# A nanobody against a HicA toxin, one side chain at a time

The surface this nanobody covers is made of two helical stretches and the loops beside them, with hydrophobic side chains lying among charged ones. It belongs to a HicA family toxin from a type II toxin-antitoxin system.

The target's sequence: MTRLPFLSGKEIIKALEQIGYRKARQRGSHIRLQCPSRKSVTVPDYKMVGRGLLRKILRDAELTPDEFTKLL

The starting nanobody: QVQLVESGGGMVQPGGSLRLSCAASGFTVSSVIMSWVRRAPGKGPEWVSTIFRSKGPTNYADSVKGRFTISRDNAKNTLYLQMNSLKPEDTALYYCAALDSKLSKRHWGQGTQVTVSS

Predicted complex (target, then binder):
Amino acid sequence: MTRLPFLSGKEIIKALEQIGYRKARQRGSHIRLQCPSRKSVTVPDYKMVGRGLLRKILRDAELTPDEFTKLL
Amino acid sequence: QVQLVESGGGMVQPGGSLRLSCAASGFTVSSVIMSWVRRAPGKGPEWVSTIFRSKGPTNYADSVKGRFTISRDNAKNTLYLQMNSLKPEDTALYYCAALDSKLSKRHWGQGTQVTVSS
């Protein structure tokens, strides 16, 4: 199985922006990203985001780990 | 082995139309996420549109929504961007990009120039 790296919230957001996700709002450390015709996702602005949460974010964005790693 | 070749750019007056093509080799266009990105003079890359894999939905930057349409022709293995109601602000070098699950990097060909000017 593809192993996801440990990433910051900022790195995750930068990757998702490359396919059309855009910051919509921020509440504290949590940044909501929107992409038309797709589920919104929330990314915490932490220095390290756990792999479990990253996997959930990718499921909601309908990205495979392999596709996501191409955006890094 | 992966190659993307953009074409179809040119000069057009405001209000005109162009269709850009992105011929792909080394992968099947319907199996990957594909995007159009443009770079205007003196500016960094700006995302334009994405089409998601298979029967995937399309999305567009607000600046082009309602005027541009992304599509693909699986028989020709080609991605398209139909650009209508063109404005001077659309002047840019347009690139296609693909996310391939086989670990190839995101490709930026040489692009195709679109110039909208009276």
């Amino acid at each position: 199985m593809t192993r996801l790296p440990f990433l910051s919230g900022k790195e995750i957001i930068k990757a998702l922006e490359q396919i059309g996700y855009r910051k919509a709002r921020q509440r504290g450390s949590h940044i909501r990203l929107q992409c038309p015709s797709r589920k919104s996702v929330t990314v915490p602005d932490y220095k390290m985001v756990g792999r479990g949460l990253l996997r959930k974010i990718l499921r909601d964005a309908e990205l495979t780990p392999d596709e996501f790693t191409k955006l890094l | 082995q992966v190659q993307l070749v953009e074409s179809g750019g040119g000069m057009v007056q405001p209000g005109g139309s162009l269709r850009l093509s992105c011929a792909a080799s080394g992968f099947t266009v319907s199996s990957v996420i594909m995007s159009w990105v443009r770079r205007a003079p003196g500016k960094g890359p700006e995302w334009v549109s994405t089409i998601f894999r298979s029967k995937g939905p399309t999305n567009y930057a607000d600046s082009v929504k309602g005027r541009f349409t992304i599509s693909r022709d699986n028989a020709k293995n080609t991605l398209y961007l139909q650009m209508n109601s063109l404005k001077p602000e659309d002047t840019a070098l347009y690139y296609c990009a693909a996310l391939d699950s086989k670990l190839s990097k995101r490709h930026w060909g040489q692009g195709t120039q679109v110039t909208v000017s009276s």

Residues are numbered sequentially along each chain, without an antibody numbering scheme. On the target, one helix carries Gln18 and Ile19, another carries Glu67, Lys70 and Leu71, and loops supply Glu62, Leu63 and the stretch from Cys35 to Arg38. The nanobody's second binding loop, CDR2, reaches across the target's loops to Ile19 and Glu67, while CDR3 meets both helices.

All structures and binding changes here come from a computational model that evaluates predicted interfaces, so nothing is measured. Each step makes one replacement in the best design so far and is compared with that design.

## CDR2 and CDR3 around the target's Glu67 and Lys70

What does Arg53Ser do in CDR2? It is predicted to weaken binding, so the starting design stays. The binder's arginine forms a salt bridge with the target's Glu67 and a hydrogen bond to the backbone of Glu62. The serine variant cannot be placed reliably, but such a short, neutral side chain is unlikely to reproduce those interactions.

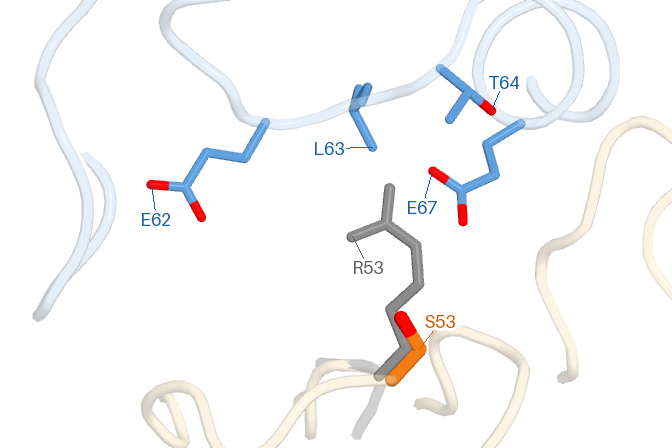
Arg53Ser, overlaid on the earlier design's pose, with the old side chain in gray, the new one in orange and the target's Glu62, Leu63, Thr64 and Glu67 in blue. Each close-up shows one of several predicted models, with close polar atoms joined by dashes; only those that persist from model to model count as bonds in the text.

How does Asp100Ser fare in CDR3? This replacement is computed to be favorable and is carried forward. Both residues hydrogen-bond to the target's Lys70 through their own backbone, and the binder's neighboring Leu99 now rests against that lysine too. Removing a negative charge near the target's Glu67 may ease repulsion, and the smaller side chain may let the loop settle.

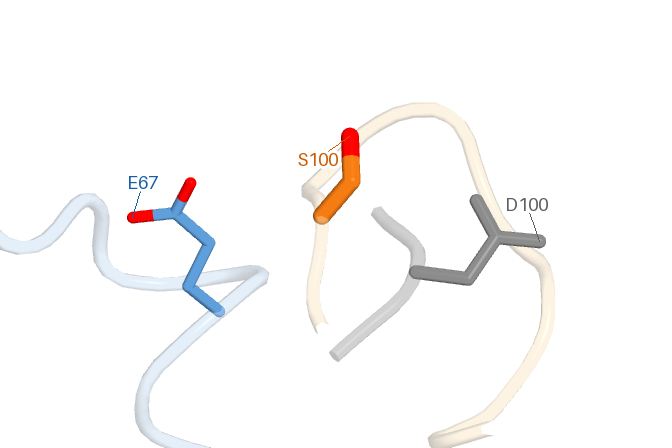
Asp100Ser, shown with the target's Glu67.

## CDR2 beside the target's loops

What happens when Phe52Trp enlarges an aromatic ring in CDR2? Binding is predicted to strengthen, and tryptophan joins Ser100 in the best design so far. Phenylalanine lies against the target's Ile19, Cys35 and Arg38. Tryptophan keeps Ile19 and Arg38, gives up Cys35, and reaches Tyr21 and Leu63. Its broader ring probably covers this largely hydrophobic patch more completely.

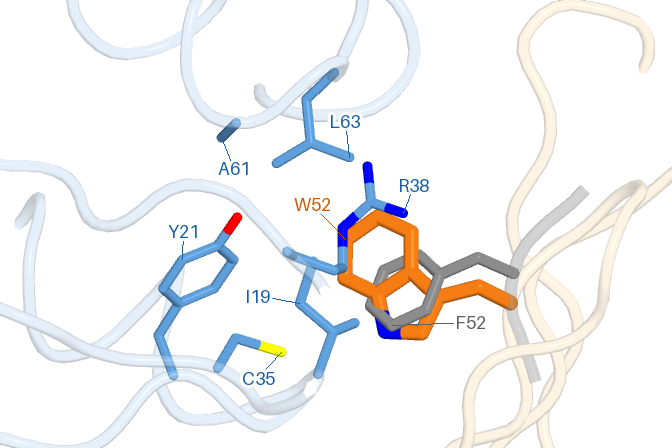
Phe52Trp among the target's Ile19, Tyr21, Cys35, Arg38, Ala61 and Leu63.

Next door, what comes of Arg53Lys, which keeps the positive charge? The step is computed to be unfavorable, and arginine remains. Lysine preserves the salt bridge to the target's Glu67 but loses the hydrogen bond to the Glu62 backbone. Charge alone seems insufficient: arginine's branched tip can donate hydrogen bonds across a wider span, serving both partners at once.

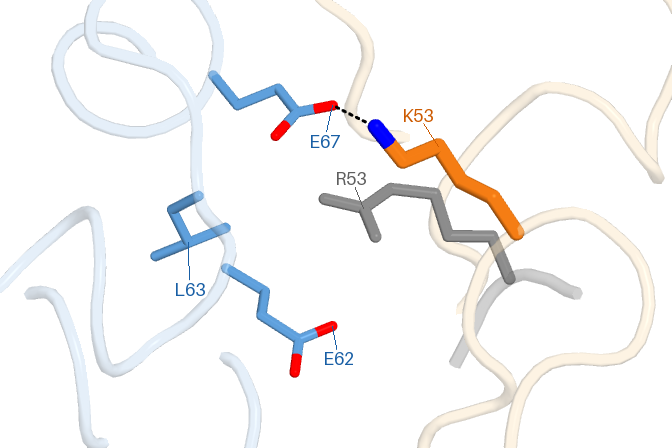
Arg53Lys beside the target's Glu62, Leu63 and Glu67.

## Positions 100 and 35, facing the helices

How does Ser100Arg, a positive charge in CDR3, change things? It is predicted to weaken binding greatly, so serine is kept. The backbone hydrogen bond to the target's Lys70 dwindles to a glancing contact. The binder's Ile33 gains contact with the target's Glu67, but its Leu99 loses that partner and its Arg106 leaves the target's Leu71. The long side chain appears to disturb how CDR3 sits.

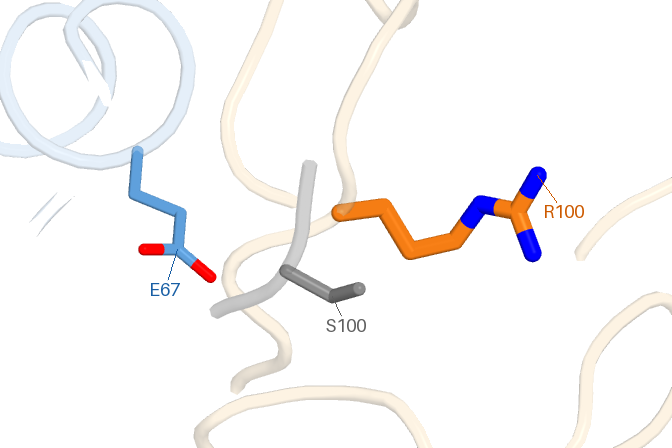
Ser100Arg, drawn with the target's Glu67.

What about Ser35Leu in CDR1? Predicted binding is essentially unchanged, and the replacement is not adopted. Serine only grazes the target's Ile19, whereas leucine packs against it. Elsewhere, the binder's Asn59 loses contact with the target's Pro36, and hydrogen bonds disappear from its Ser100 to the target's Lys70 and from its Arg106 to the Gln18 backbone. The gain and the losses plausibly cancel.

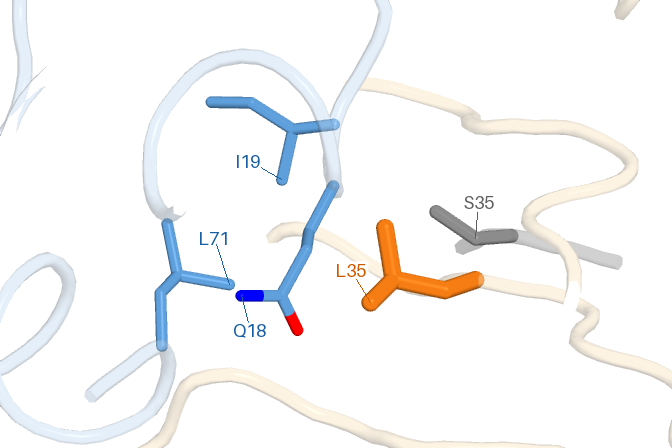
Ser35Leu near the target's Gln18, Ile19 and Leu71.

## CDR2 around the target's Arg38

What does Trp52Tyr, another aromatic exchange, bring? It is computed to be strongly unfavorable, and tryptophan stays. The tyrosine variant yields no trustworthy placement, so its contacts are unknown. Tryptophan spans the target's Ile19, Tyr21, Arg38 and Leu63, and a smaller ring with a polar hydroxyl may suit that surface poorly.

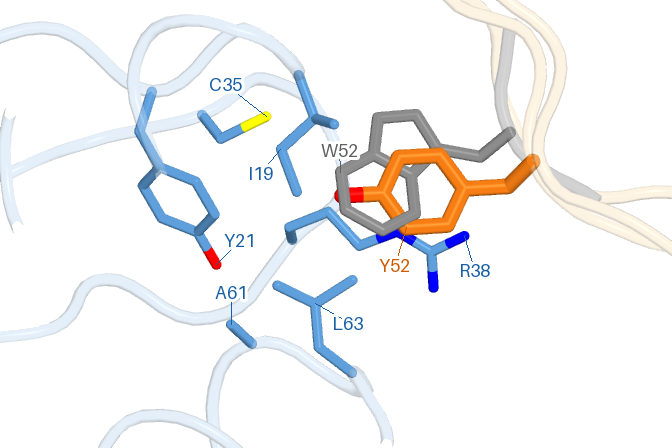
Trp52Tyr with the target's Ile19, Tyr21, Cys35, Arg38, Ala61 and Leu63.

Further along CDR2, how does Pro57Ser turn out? It is predicted to strengthen binding and is kept alongside Trp52 and Ser100. Proline leans on the target's Ser37, while serine instead forms a hydrogen bond with Arg38. A small polar residue seems a better match for this polar loop, although freeing the backbone from proline's ring could also contribute.

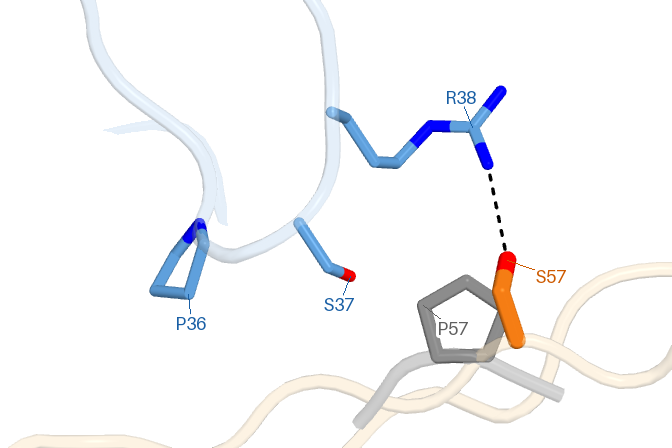
Pro57Ser next to the target's Pro36, Ser37 and Arg38.

## The surface around the target's Ile19 and Leu71

What follows when Arg106Ile puts a hydrophobic residue in CDR3? Binding is predicted to weaken sharply, so arginine is retained. It hydrogen-bonds to both the backbone and the side chain of the target's Gln18 while lying against Leu71. Isoleucine, which has no polar tip, keeps only the Leu71 contact. The binder's Leu99 and Ser101 also lose their interactions with the target's Lys70, suggesting that Arg106 helps position the loop.

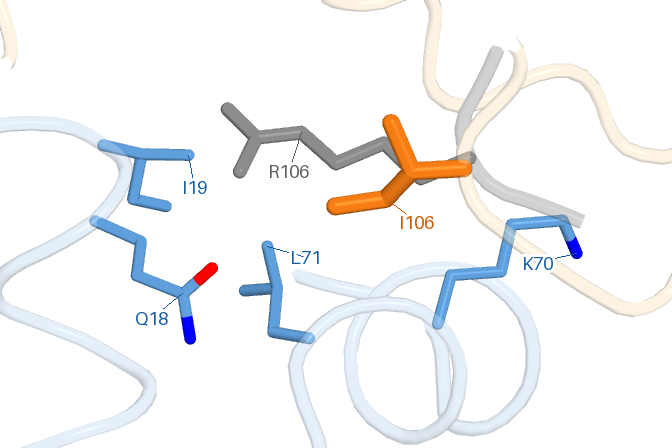
Arg106Ile with the target's Gln18, Ile19, Lys70 and Leu71.

With Ser57 now in the binder, how does Trp52Tyr fare? It is again computed to be highly unfavorable and is set aside. This time there are contacts to read: tyrosine touches the target's Arg38 and Glu62 and hydrogen-bonds to the Ala61 backbone, but lacks tryptophan's packing against Ile19, Tyr21 and Leu63. The new hydrogen bond apparently cannot repay the lost hydrophobic contact.

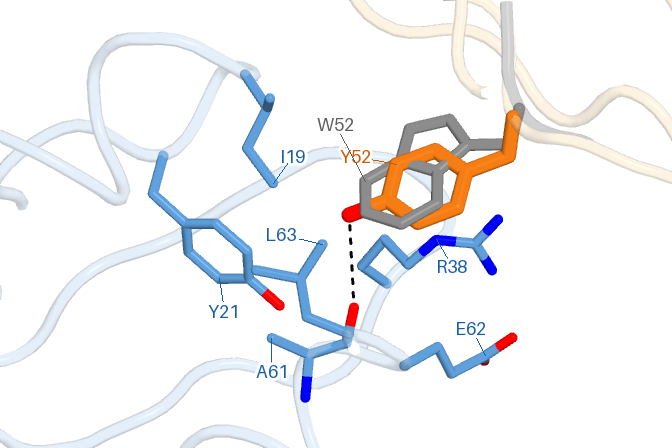
Trp52Tyr among the target's Ile19, Tyr21, Arg38, Ala61, Glu62 and Leu63.

What is the effect of Leu99Lys in CDR3? It is predicted to weaken binding by a wide margin, leaving leucine in place. Leucine nestles against the target's Glu67, Lys70 and Leu71. The lysine variant's position is too uncertain to interpret. Although Glu67 offers an opposite charge, putting a charged amine near Leu71 and the like-charged Lys70 may be costly.

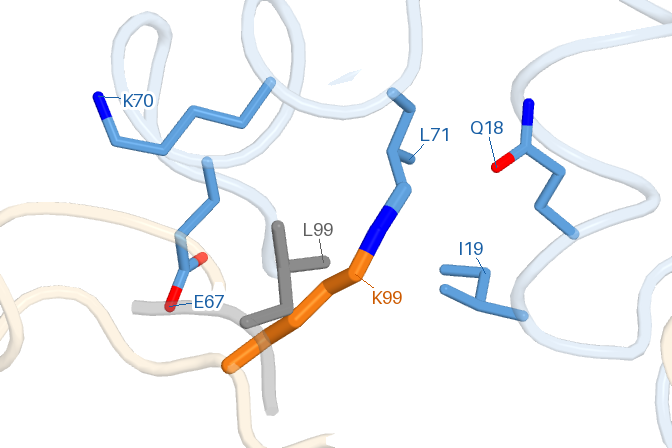
Leu99Lys with the target's Gln18, Ile19, Glu67, Lys70 and Leu71.

## CDR3 and CDR1 between the target's Gln18 and Lys70

How does the design respond to Ser100Glu? The replacement is computed to be unfavorable and is dropped. Glutamate only brushes the target's Lys70, and the backbone hydrogen bonds from binder positions 100 and 101 to that lysine vanish, though the binder's Arg106 gains packing against the target's Gln18. Serine is now preferred over aspartate, arginine and glutamate, which suggests that this position suits something small and uncharged.

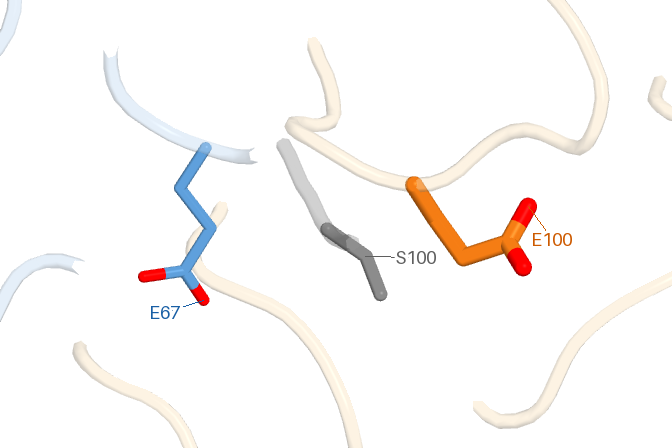
Ser100Glu, shown with the target's Glu67.

What does Arg106Leu, a differently branched hydrophobic residue, do? It is predicted to weaken binding substantially, and arginine stays. Leucine keeps contact with the target's Leu71, and its backbone hydrogen-bonds to that of Lys70, but the bonds to Gln18 are gone. The binder's Trp47, Trp52 and Asn59 also lose contact with the target's Gln18, Tyr21 and Cys35, respectively, so the disturbance seems to spread beyond CDR3.

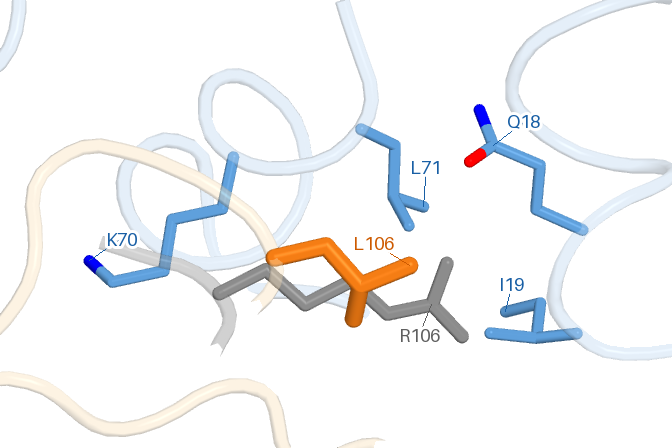
Arg106Leu beside the target's Gln18, Ile19, Lys70 and Leu71.

And Arg106Glu, which reverses the charge? This step is computed to be very unfavorable and is not kept. No dependable arrangement of the complex emerges, so any explanation is tentative. A charged glutamate side chain can accept hydrogen bonds but cannot donate them, which would prevent it from copying arginine's hold on the target's Gln18.

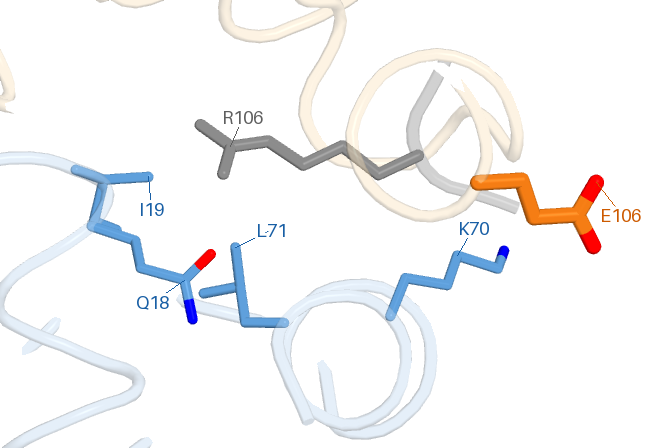
Arg106Glu, overlaid on the earlier design's pose, with the target's Gln18, Ile19, Lys70 and Leu71.

Back in CDR1, what comes of Ser35Trp? Binding is predicted to weaken, so serine remains. Where serine scarcely reaches the target's Gln18 and Ile19, tryptophan hydrogen-bonds to the Gln18 backbone and presses against Ile19 and Leu71. However, the binder's Arg106 loses its own bond to that backbone, its Ser101 loses the bond to the target's Lys70, and its Asn59 leaves the target's Cys35. As with leucine, added bulk seems to gain local contact at the expense of existing interactions.

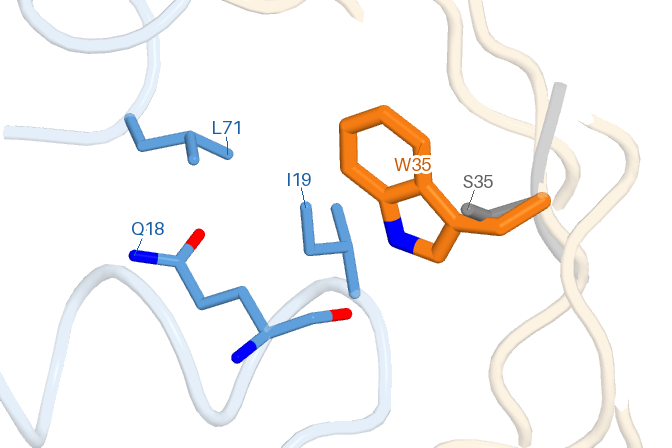
Ser35Trp near the target's Gln18, Ile19 and Leu71.

What happens when Ser101Phe adds an aromatic ring to CDR3? It is computed to be strongly unfavorable, and serine is retained. Serine sits against the target's Asp66 and uses its backbone to hydrogen-bond with Lys70, whereas phenylalanine merely skims that lysine. The binder's Ser100 also loses its bond to Lys70, and its Arg106 the bond to the target's Gln18 backbone. The ring is probably too bulky for the loop to lie close to the helix.

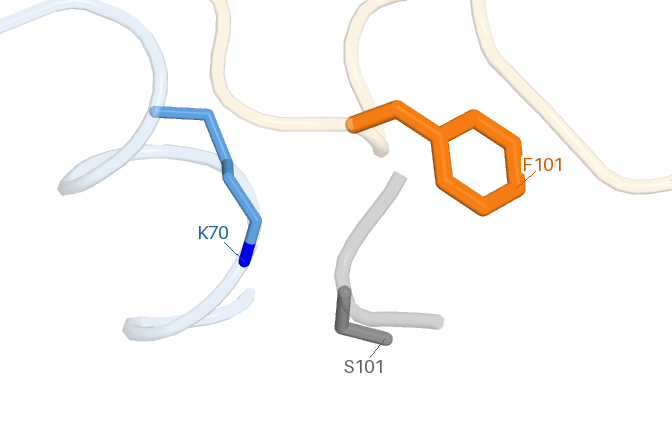
Ser101Phe and the target's Lys70, with the earlier binder overlaid on the new pose.

## What this surface asks of a binder

The best design overall carries Phe52Trp + Pro57Ser + Asp100Ser. Together these replacements are predicted to strengthen binding greatly over the start, with moderate confidence in the modelled interface.

Its sequence: QVQLVESGGGMVQPGGSLRLSCAASGFTVSSVIMSWVRRAPGKGPEWVSTIWRSKGSTNYADSVKGRFTISRDNAKNTLYLQMNSLKPEDTALYYCAALSSKLSKRHWGQGTQVTVSS

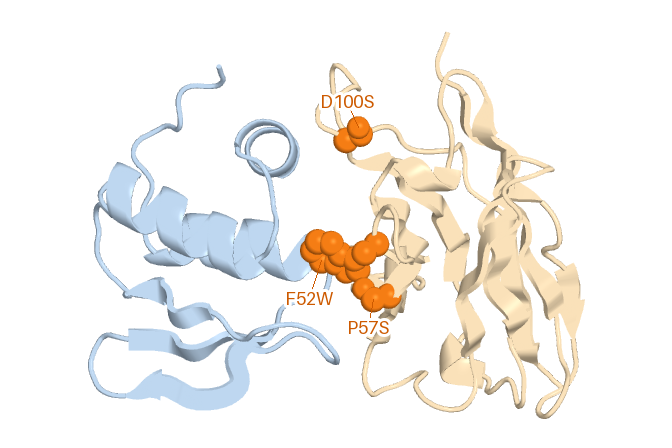
The whole final complex, with the target in pale blue, the binder in pale orange and the side chains from Phe52Trp + Pro57Ser + Asp100Ser as orange spheres.

In CDR2, the predictions favor tryptophan at 52 to cover the target's Ile19, Tyr21, Arg38 and Leu63, arginine at 53 to link Glu67 and the Glu62 backbone, and serine at 57 to hydrogen-bond with Arg38. The binder's Trp47, Thr50 and Asn59 also contact the target, but no step tests them.

In CDR3, they favor a hydrophobic leucine at 99 against the target's Glu67, Lys70 and Leu71, and arginine at 106 to hydrogen-bond with Gln18 while touching Leu71. Small, neutral serines suit binder positions 100 and 101, whose backbones, along with that of Leu103, bond to the target's Lys70.

The predictions argue against tyrosine at 52, lysine at 99, charge at 100, large rings at 35 or 101, and giving up either arginine. On this surface, they favor added bulk where it extends hydrophobic contact while leaving the hydrogen bonds to the target's Gln18 and Lys70 intact.